# Recognition of a beta-lactamase hydrolase-like protein by a minibinder

The target is a beta-lactamase hydrolase-like protein from Neisseriaceae, and the sequence used here may represent a single domain of it. The site consists mainly of one exposed helix and the loop that follows it, together with a short stretch near the amino terminus.

Target sequence: MAIEKIADYLYVSNQLDERWAKRVAMYDIKTVICNRPDGEEPNQPSFETVKGWLNAAGIEHVIYMPVVMDSIDDAALQEFQETVAKSPAPILAYCRSGTRSAMMWALAQTKRGVEVNSLIKAAELANIDLEPHRARLEAAYKKRG

The starting design is a helical minibinder of 63 residues: SFKEIVKGSYEEAQAILIELAKVLPDDDAEKNKAADLFLSYKDTGNPDYLFESLKLAIKIANQ

Co-folded model of the target and the binder:
Amino acid sequence: MAIEKIADYLYVSNQLDERWAKRVAMYDIKTVICNRPDGEEPNQPSFETVKGWLNAAGIEHVIYMPVVMDSIDDAALQEFQETVAKSPAPILAYCRSGTRSAMMWALAQTKRGVEVNSLIKAAELANIDLEPHRARLEAAYKKRG
Amino acid sequence: SFKEIVKGSYEEAQAILIELAKVLPDDDAEKNKAADLFLSYKDTGNPDYLFESLKLAIKIANQ
Repeated sequence: MAIEKIADYLYVSNQLDERWAKRVAMYDIKTVICNRPDGEEPNQPSFETVKGWLNAAGIEHVIYMPVVMDSIDDAALQEFQETVAKSPAPILAYCRSGTRSAMMWALAQTKRGVEVNSLIKAAELANIDLEPHRARLEAAYKKRG
Repeated sequence: SFKEIVKGSYEEAQAILIELAKVLPDDDAEKNKAADLFLSYKDTGNPDYLFESLKLAIKIANQ
């Protein structure tokens, strides 16, 4: 498992466990966003459990912002953008595999006019495959303008 | 100056530890010890932890 940089201000990762929550402080990460709904899998640590590990590592700005891939809408993207803008950077966003967190970031970036090929490449460098979601990203980019 | 040495040691240790986390198993004992020393510096401000972390990280990276 690895914490990977997808933008200057943003890292993505899969599900944090106790050891990796401690390591978040090693990256100088100031804010953690959980994009994974509680109860997705048996033995998944709850958001409150992960928050406890992060607080013990000295990270106090920990935010629950669960999403399901197919249900990411404009309201979720607006909340993500506002949270990123107001929160101390660097920020880590995690879910089960990191893909939903990367997709939240990528969709928000299309709204700002960033081309889809650039977003897929940045995700690839962070070990996230967004190619299966290209059509959705292209539609969002075109709708943005 | 001592302040600049600490800053440089911090940046170097951080870079090595992040790379070790990518290439070594999560349960690697020496890697985890080096990471724990780095975090002890962040918690206490005592640069001896940082210098010990860096020394160990360099040793591991040269294996």

All structures and binding effects described here come from calculation, and none has been measured at the bench.

The target helix presents the basic residues R19, K22 and R23 alongside the nonpolar or aromatic W20, A25, M26 and Y27. Target E4, on a strand, and target D28, in the loop, add negative charges. The binder meets this surface with its first two helices and the loop between them. Each variant is made from the running best, initially the starting design, and is compared with it.

## The nonpolar face of the target helix

The variant carrying L17V, D26Q and L39F is predicted to bind worse than the starting design. Before the change, binder L17 rests against target M26, binder L39 lies across target K22, A25 and M26, and binder D26 both touches and hydrogen-bonds to target W20. Valine shortens the first of these side chains, phenylalanine enlarges the second, and glutamine removes the charge of the third. The variant cannot be placed reliably on the target, so its new contacts are unknown, and none of the mutations is kept.

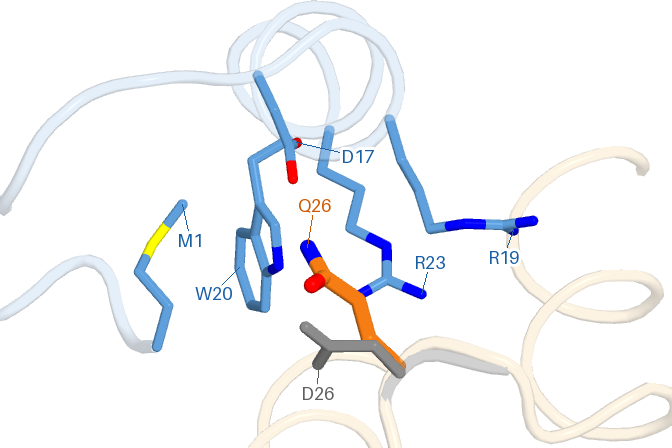
Binder D26Q, laid onto the earlier design's pose near target R19, W20 and R23, with the old side chain in gray, the new one in orange and target residues in blue. These views use one predicted model apiece and draw its polar contacts as dashes; the description keeps to bonds found in a majority of the models.

With E11K, A21V and D28N, the binder comes out far ahead in the prediction. Binder A21, on the first helix, only grazes target W20, whereas valine reaches W20, R23 and M26. Binder positions 11 and 28 make no lasting contact with the target before or after. Better filling of the space at position 21 is therefore the likeliest explanation, although the mutations arrive together and the other two also make the binder less negative. The gain comes despite the loss of binder D26's packing against target W20 and of binder N32's hydrogen bond to target R19. All three mutations pass into the running best.

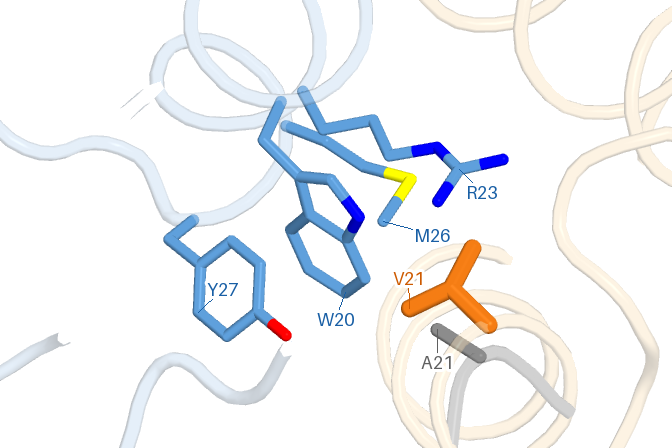
Binder A21V among target W20, R23, M26 and Y27.

Combining N32Y and A35Y on the second helix gives a variant that is strongly disfavored by the calculation. In the running best, binder N32 hydrogen-bonds to target R23, and binder A35 just reaches target M26. No dependable binding geometry emerges with the tyrosines. Their rings may be too bulky for the gap between the helices, and the asparagine's hydrogen bond may be missed as well. The pair is dropped.

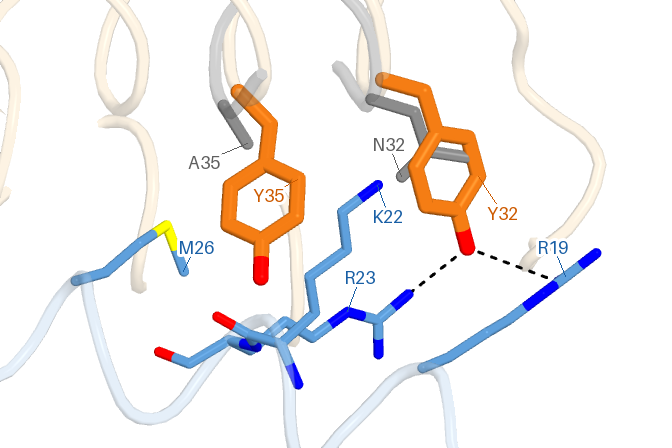
Binder N32Y and A35Y beside target R19, K22, R23 and M26.

L17H on its own is predicted to bind much more weakly. Histidine still lies against target M26, as leucine does, but binder V21 loses its contact with that methionine. A flat, polar ring is probably a poor substitute for leucine in this nonpolar cluster, and it appears to disturb the packing one helical turn away. Keeping a contact at the mutated position is thus no guarantee of keeping the fit around it.

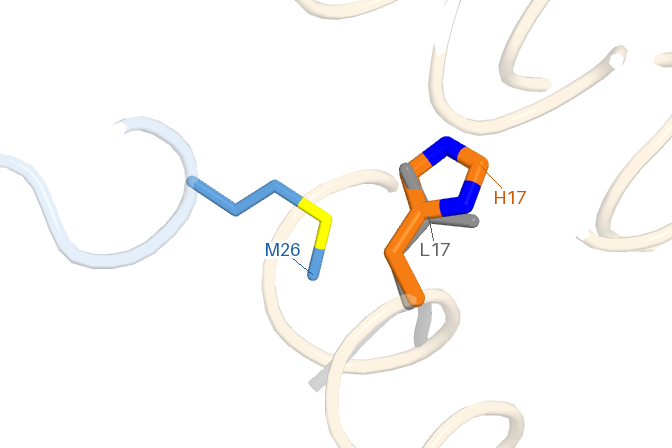
Binder L17H next to target M26.

Pairing L17H with K42I also puts the design far behind in the prediction, this time without a trustworthy model of the complex. Binder K42 normally donates a hydrogen bond to the backbone of target A25 and forms a salt bridge with target D28. Isoleucine can do neither. Because L17H is already costly alone, the share due to K42I cannot be separated. The running best keeps both L17 and K42.

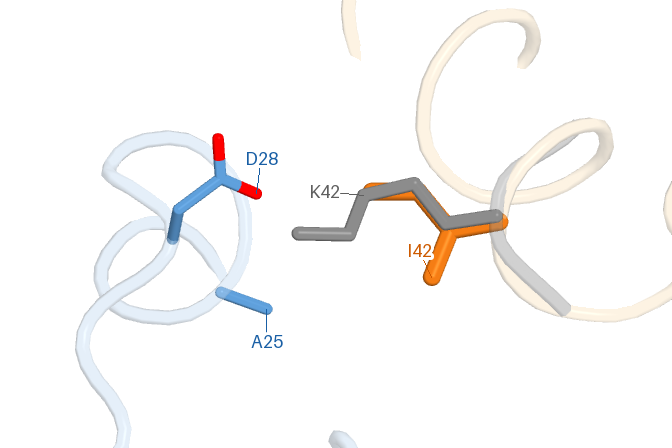
Binder K42I, laid onto the earlier design's pose, with target A25 and D28.

The calculation heavily disfavors I18T together with V21W. Binder I18 ordinarily leans on the ring of target Y27, and threonine offers a smaller, more polar surface there. Tryptophan is far larger than the valine that sits among target W20, R23 and M26. The variant's placement is uncertain, but overfilling at position 21, poorer packing at position 18, or both could account for the result. Neither mutation is retained.

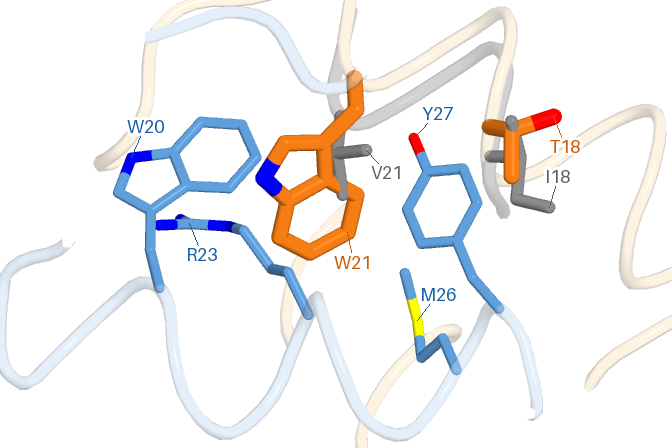
Binder V21W and I18T with target W20, R23, M26 and Y27.

## The binder loop and the target's basic residues

D27N, in the binder loop, is predicted to bind worse than the running best. Aspartate and asparagine alike make only glancing contact with target R19, so the contacts do not explain the difference. One possibility is that the negative charge is useful at a distance, given the arginines on this part of the target. Binder D27 stays.

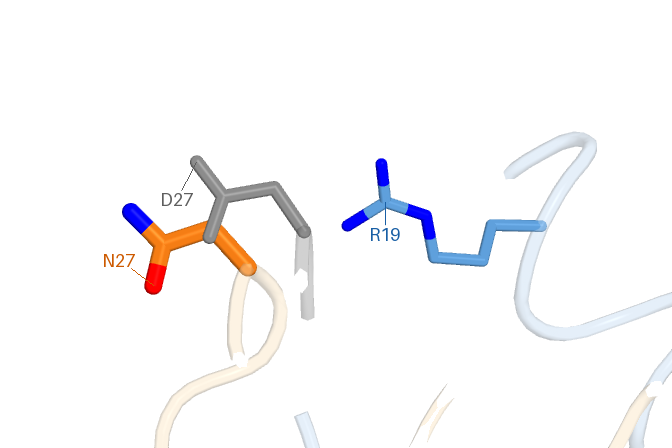
Binder D27N near target R19.

A variant with binder mutations K22A, D26G and D27V comes out far behind in the prediction. In the running best, binder K22 forms a salt bridge with target E4. Binder D26 makes backbone hydrogen bonds to target R19 and R23, rests against R19, hydrogen-bonds to W20 and pairs its charge with R23. The mutations remove the charged groups behind these salt bridges, and glycine may also loosen the loop. No convincing arrangement of the complex remains, and the set is discarded without showing which loss matters most.

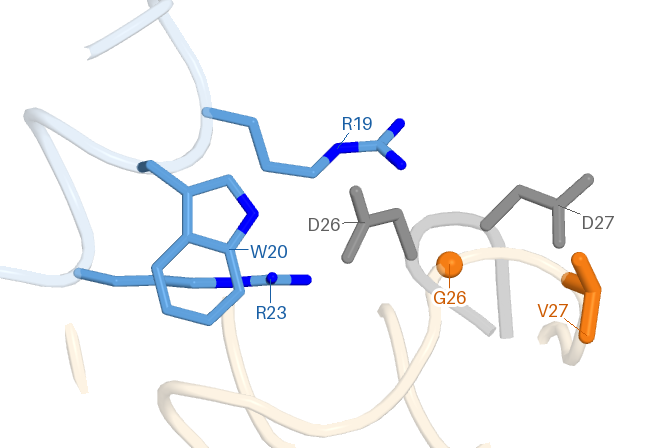
Binder D26G and D27V, laid onto the earlier design's pose, near target R19, W20 and R23.

V21Q, A35E and D36E together are predicted to bind far more weakly. Binder V21 and A35 both face target M26, so the first two mutations would bring a polar amide and a carboxylate to a largely nonpolar patch, where shedding their bound water is likely to be costly. D36E keeps the charge that pairs with target K22 but lengthens its reach. These are inferences from the old contacts, since the variant has no well-defined position on the target. The running best is unchanged.

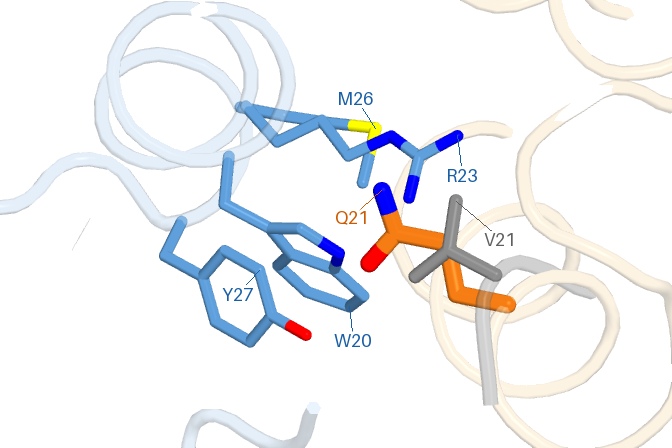
Binder V21Q, laid onto the earlier design's pose, among target W20, R23, M26 and Y27.

## The middle of the binder's second helix

The single mutation F38V is strongly disfavored by the calculation. The ring of binder F38 lies against target M26, and with valine in its place the binder no longer docks in a reliable way. A short, branched side chain probably cannot span the distance to the methionine, and it may also leave a gap between the binder's own helices.

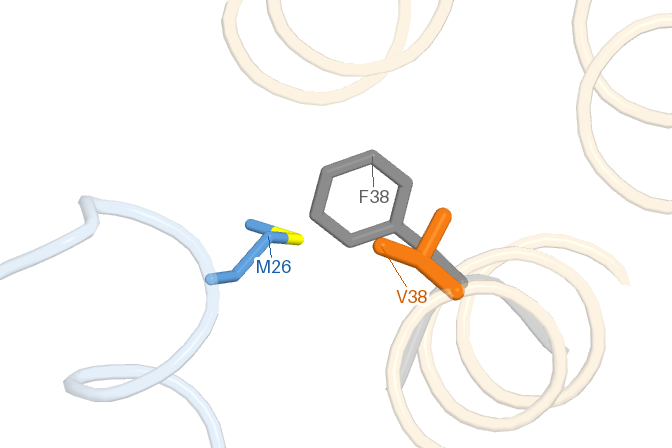
Binder F38V, laid onto the earlier design's pose, beside target M26.

When Y10K, D36Y and F38W are introduced together, the design is predicted to bind much worse. Binder Y10 normally touches target D28 and hydrogen-bonds to it, while binder D36 forms a salt bridge with target K22. Lysine could in principle pair with the target's aspartate, but tyrosine cannot replace the charge at position 36, and tryptophan needs more room beside target M26 than phenylalanine does. With no credible structure to inspect, the cause cannot be narrowed further, and all three are set aside.

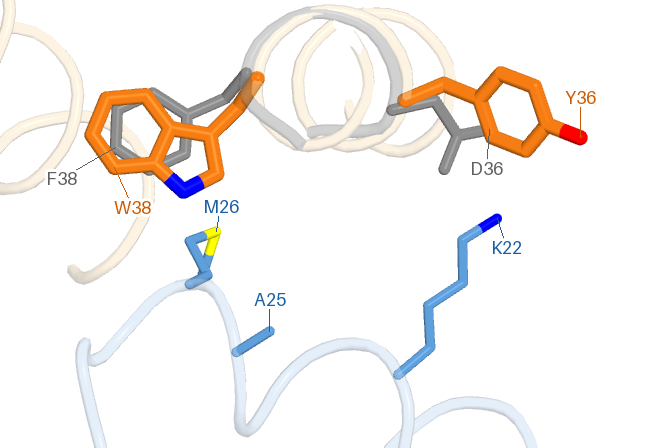
Binder D36Y and F38W, laid onto the earlier design's pose, with target K22, A25 and M26.

F38I alone falls far behind in the prediction. Isoleucine is larger than valine and thoroughly nonpolar, yet it too leaves the binding geometry unresolved. Taken together, the two single mutations suggest that hydrophobicity is not enough at this position, and that the length and flat shape of phenylalanine suit the space beside target M26. The running best keeps F38.

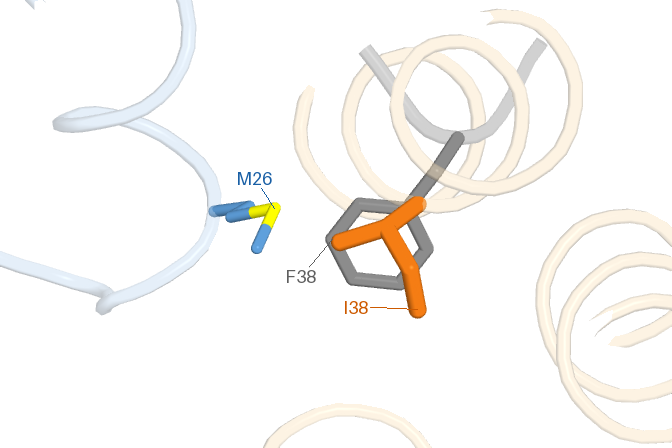
Binder F38I next to target M26.

## The periphery and center of the interface

The variant with D43K and P47V is predicted to bind better. Neither binder position, 43 on the second helix or 47 on the third, holds a steady contact with the target before or after, so direct contacts offer no explanation. Replacing proline might steady the third helix, and reversing a charge might alter longer-range attraction, but neither idea is tested separately. Both mutations join the running best.

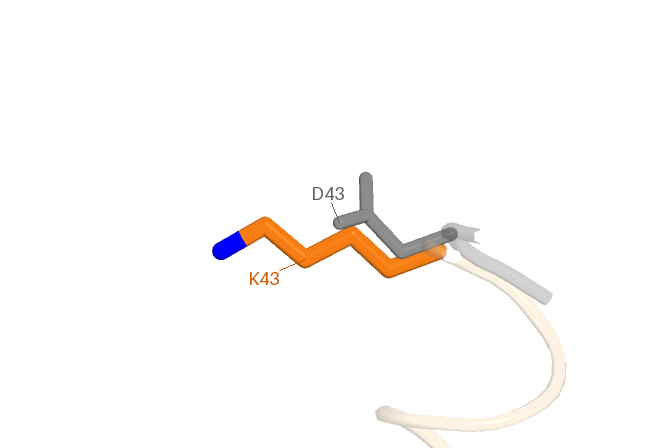
Binder D43K, with no target residue close enough to be drawn.

Binder mutations Y10H, K22I and A35G, taken together, are heavily disfavored by the calculation. Histidine has a shorter reach than the tyrosine that bonds to target D28, and isoleucine cannot keep the salt bridge to target E4. Glycine removes the methyl group that brushes target M26 and tends to destabilize a helix. Any of these could contribute, and the modelled complex is too uncertain to distinguish among them. None is carried forward.

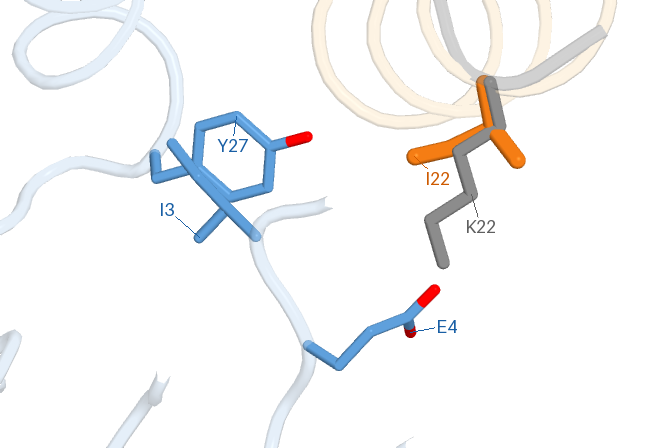
Binder K22I, laid onto the earlier design's pose, near target I3, E4 and Y27.

A35V by itself is predicted to bind much more tightly. Where alanine only skims target M26, valine packs against it. Here the credit belongs to one mutation, and the likely reason is that the added methyl groups fill a small nonpolar gap. This reading fits the earlier variants with tyrosine, glutamate or glycine at position 35, which would be too large, too polar or too small, although each came with other mutations. V35 becomes part of the running best.

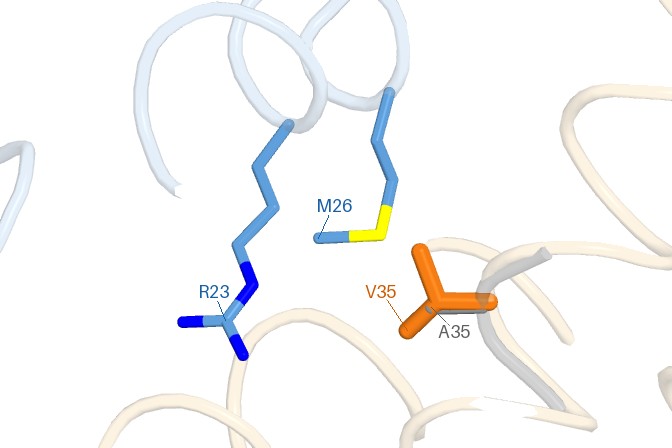
Binder A35V beside target R23 and M26.

I18W with K42R comes out far behind in the prediction. Binder I18 sits against target Y27, where tryptophan may be too bulky. Arginine preserves the charge of binder K42, but its broad guanidinium group may not reproduce lysine's simultaneous bonds to the backbone of target A25 and to target D28. The variant has no reliable placement, so either mutation could be responsible, and both are dropped.

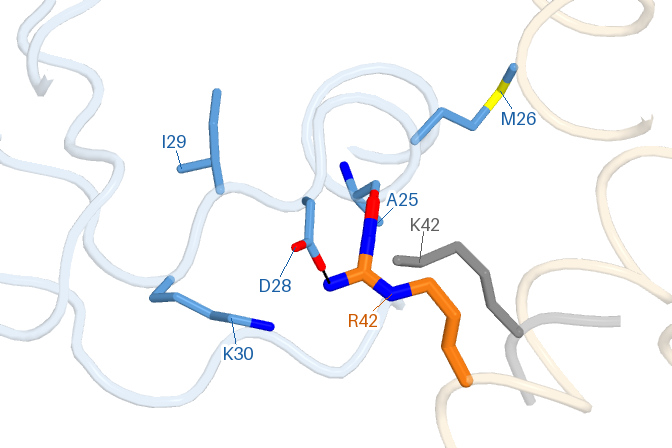
Binder K42R with target A25, M26, D28, I29 and K30.

The combination of N32E, F38L and L39F is predicted to bind far worse. Glutamate at binder position 32 turns a hydrogen bond with target R23 into a salt bridge, and leucine at 38 still touches target M26. Phenylalanine at 39 keeps contact with target K22 but gives up A25 and M26, reaching target A57 instead. Thinner packing around the methionine plausibly outweighs anything the new salt bridge offers, though the mutations are not isolated. The running best stays as it is.

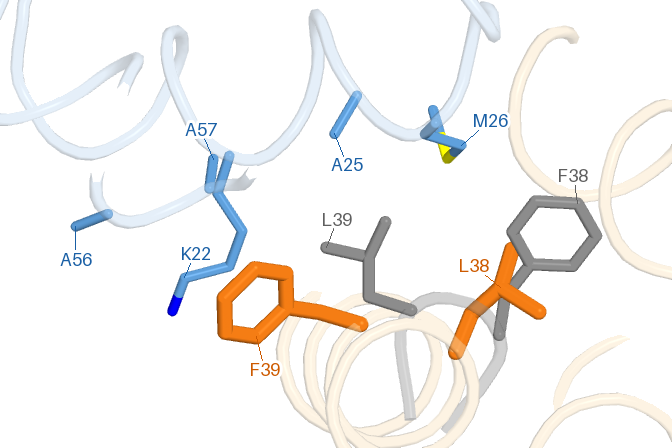
Binder L39F and F38L with target K22, A25, M26, A56 and A57.

## The interface as a whole

The best design overall carries the binder mutations E11K, A21V, D28N, A35V, D43K and P47V. It is predicted to bind far better than the starting design, and its interface is modelled with confidence.

Final sequence: SFKEIVKGSYKEAQAILIELVKVLPDDNAEKNKAVDLFLSYKKTGNVDYLFESLKLAIKIANQ

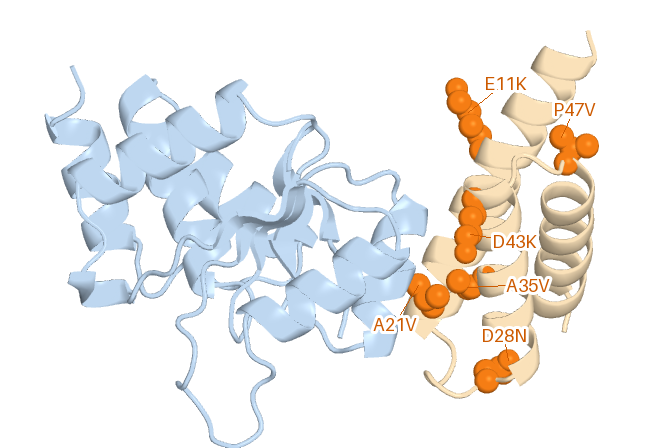
The whole final complex, with the target in pale blue, the binder in pale orange and the side chains that differ from the start as orange spheres.

Above all, the predictions favor a close nonpolar fit around target M26, supplied by binder L17, V21, V35, F38 and L39, with binder I18 against target Y27. Valine is the preferred side chain among those tried at position 35 and probably at 21, where alanine scarcely reaches the target. Single mutations support keeping leucine at 17 and phenylalanine at 38.

Around this center, the favored designs keep complementary polar groups. Binder Y10, Q14 and K42 engage target D28, and Q14 and K42 also bond to the backbone at the end of the target helix. Binder K22 pairs with target E4, and binder D36 with target K22. Binder D26 meets target R19 and R23, binder N32 hydrogen-bonds to R23, and aspartate is preferred over asparagine at binder position 27.

The calculation disfavors variants that bring polar side chains into the nonpolar cluster, shrink F38, put large aromatic rings where smaller residues already fit, or strip charge from binder D26 and D27. Several of these cautions rest on combined mutations. What the predictions reward most clearly is a small addition of nonpolar bulk where a side chain falls just short of the target, with the surrounding salt bridges left in place.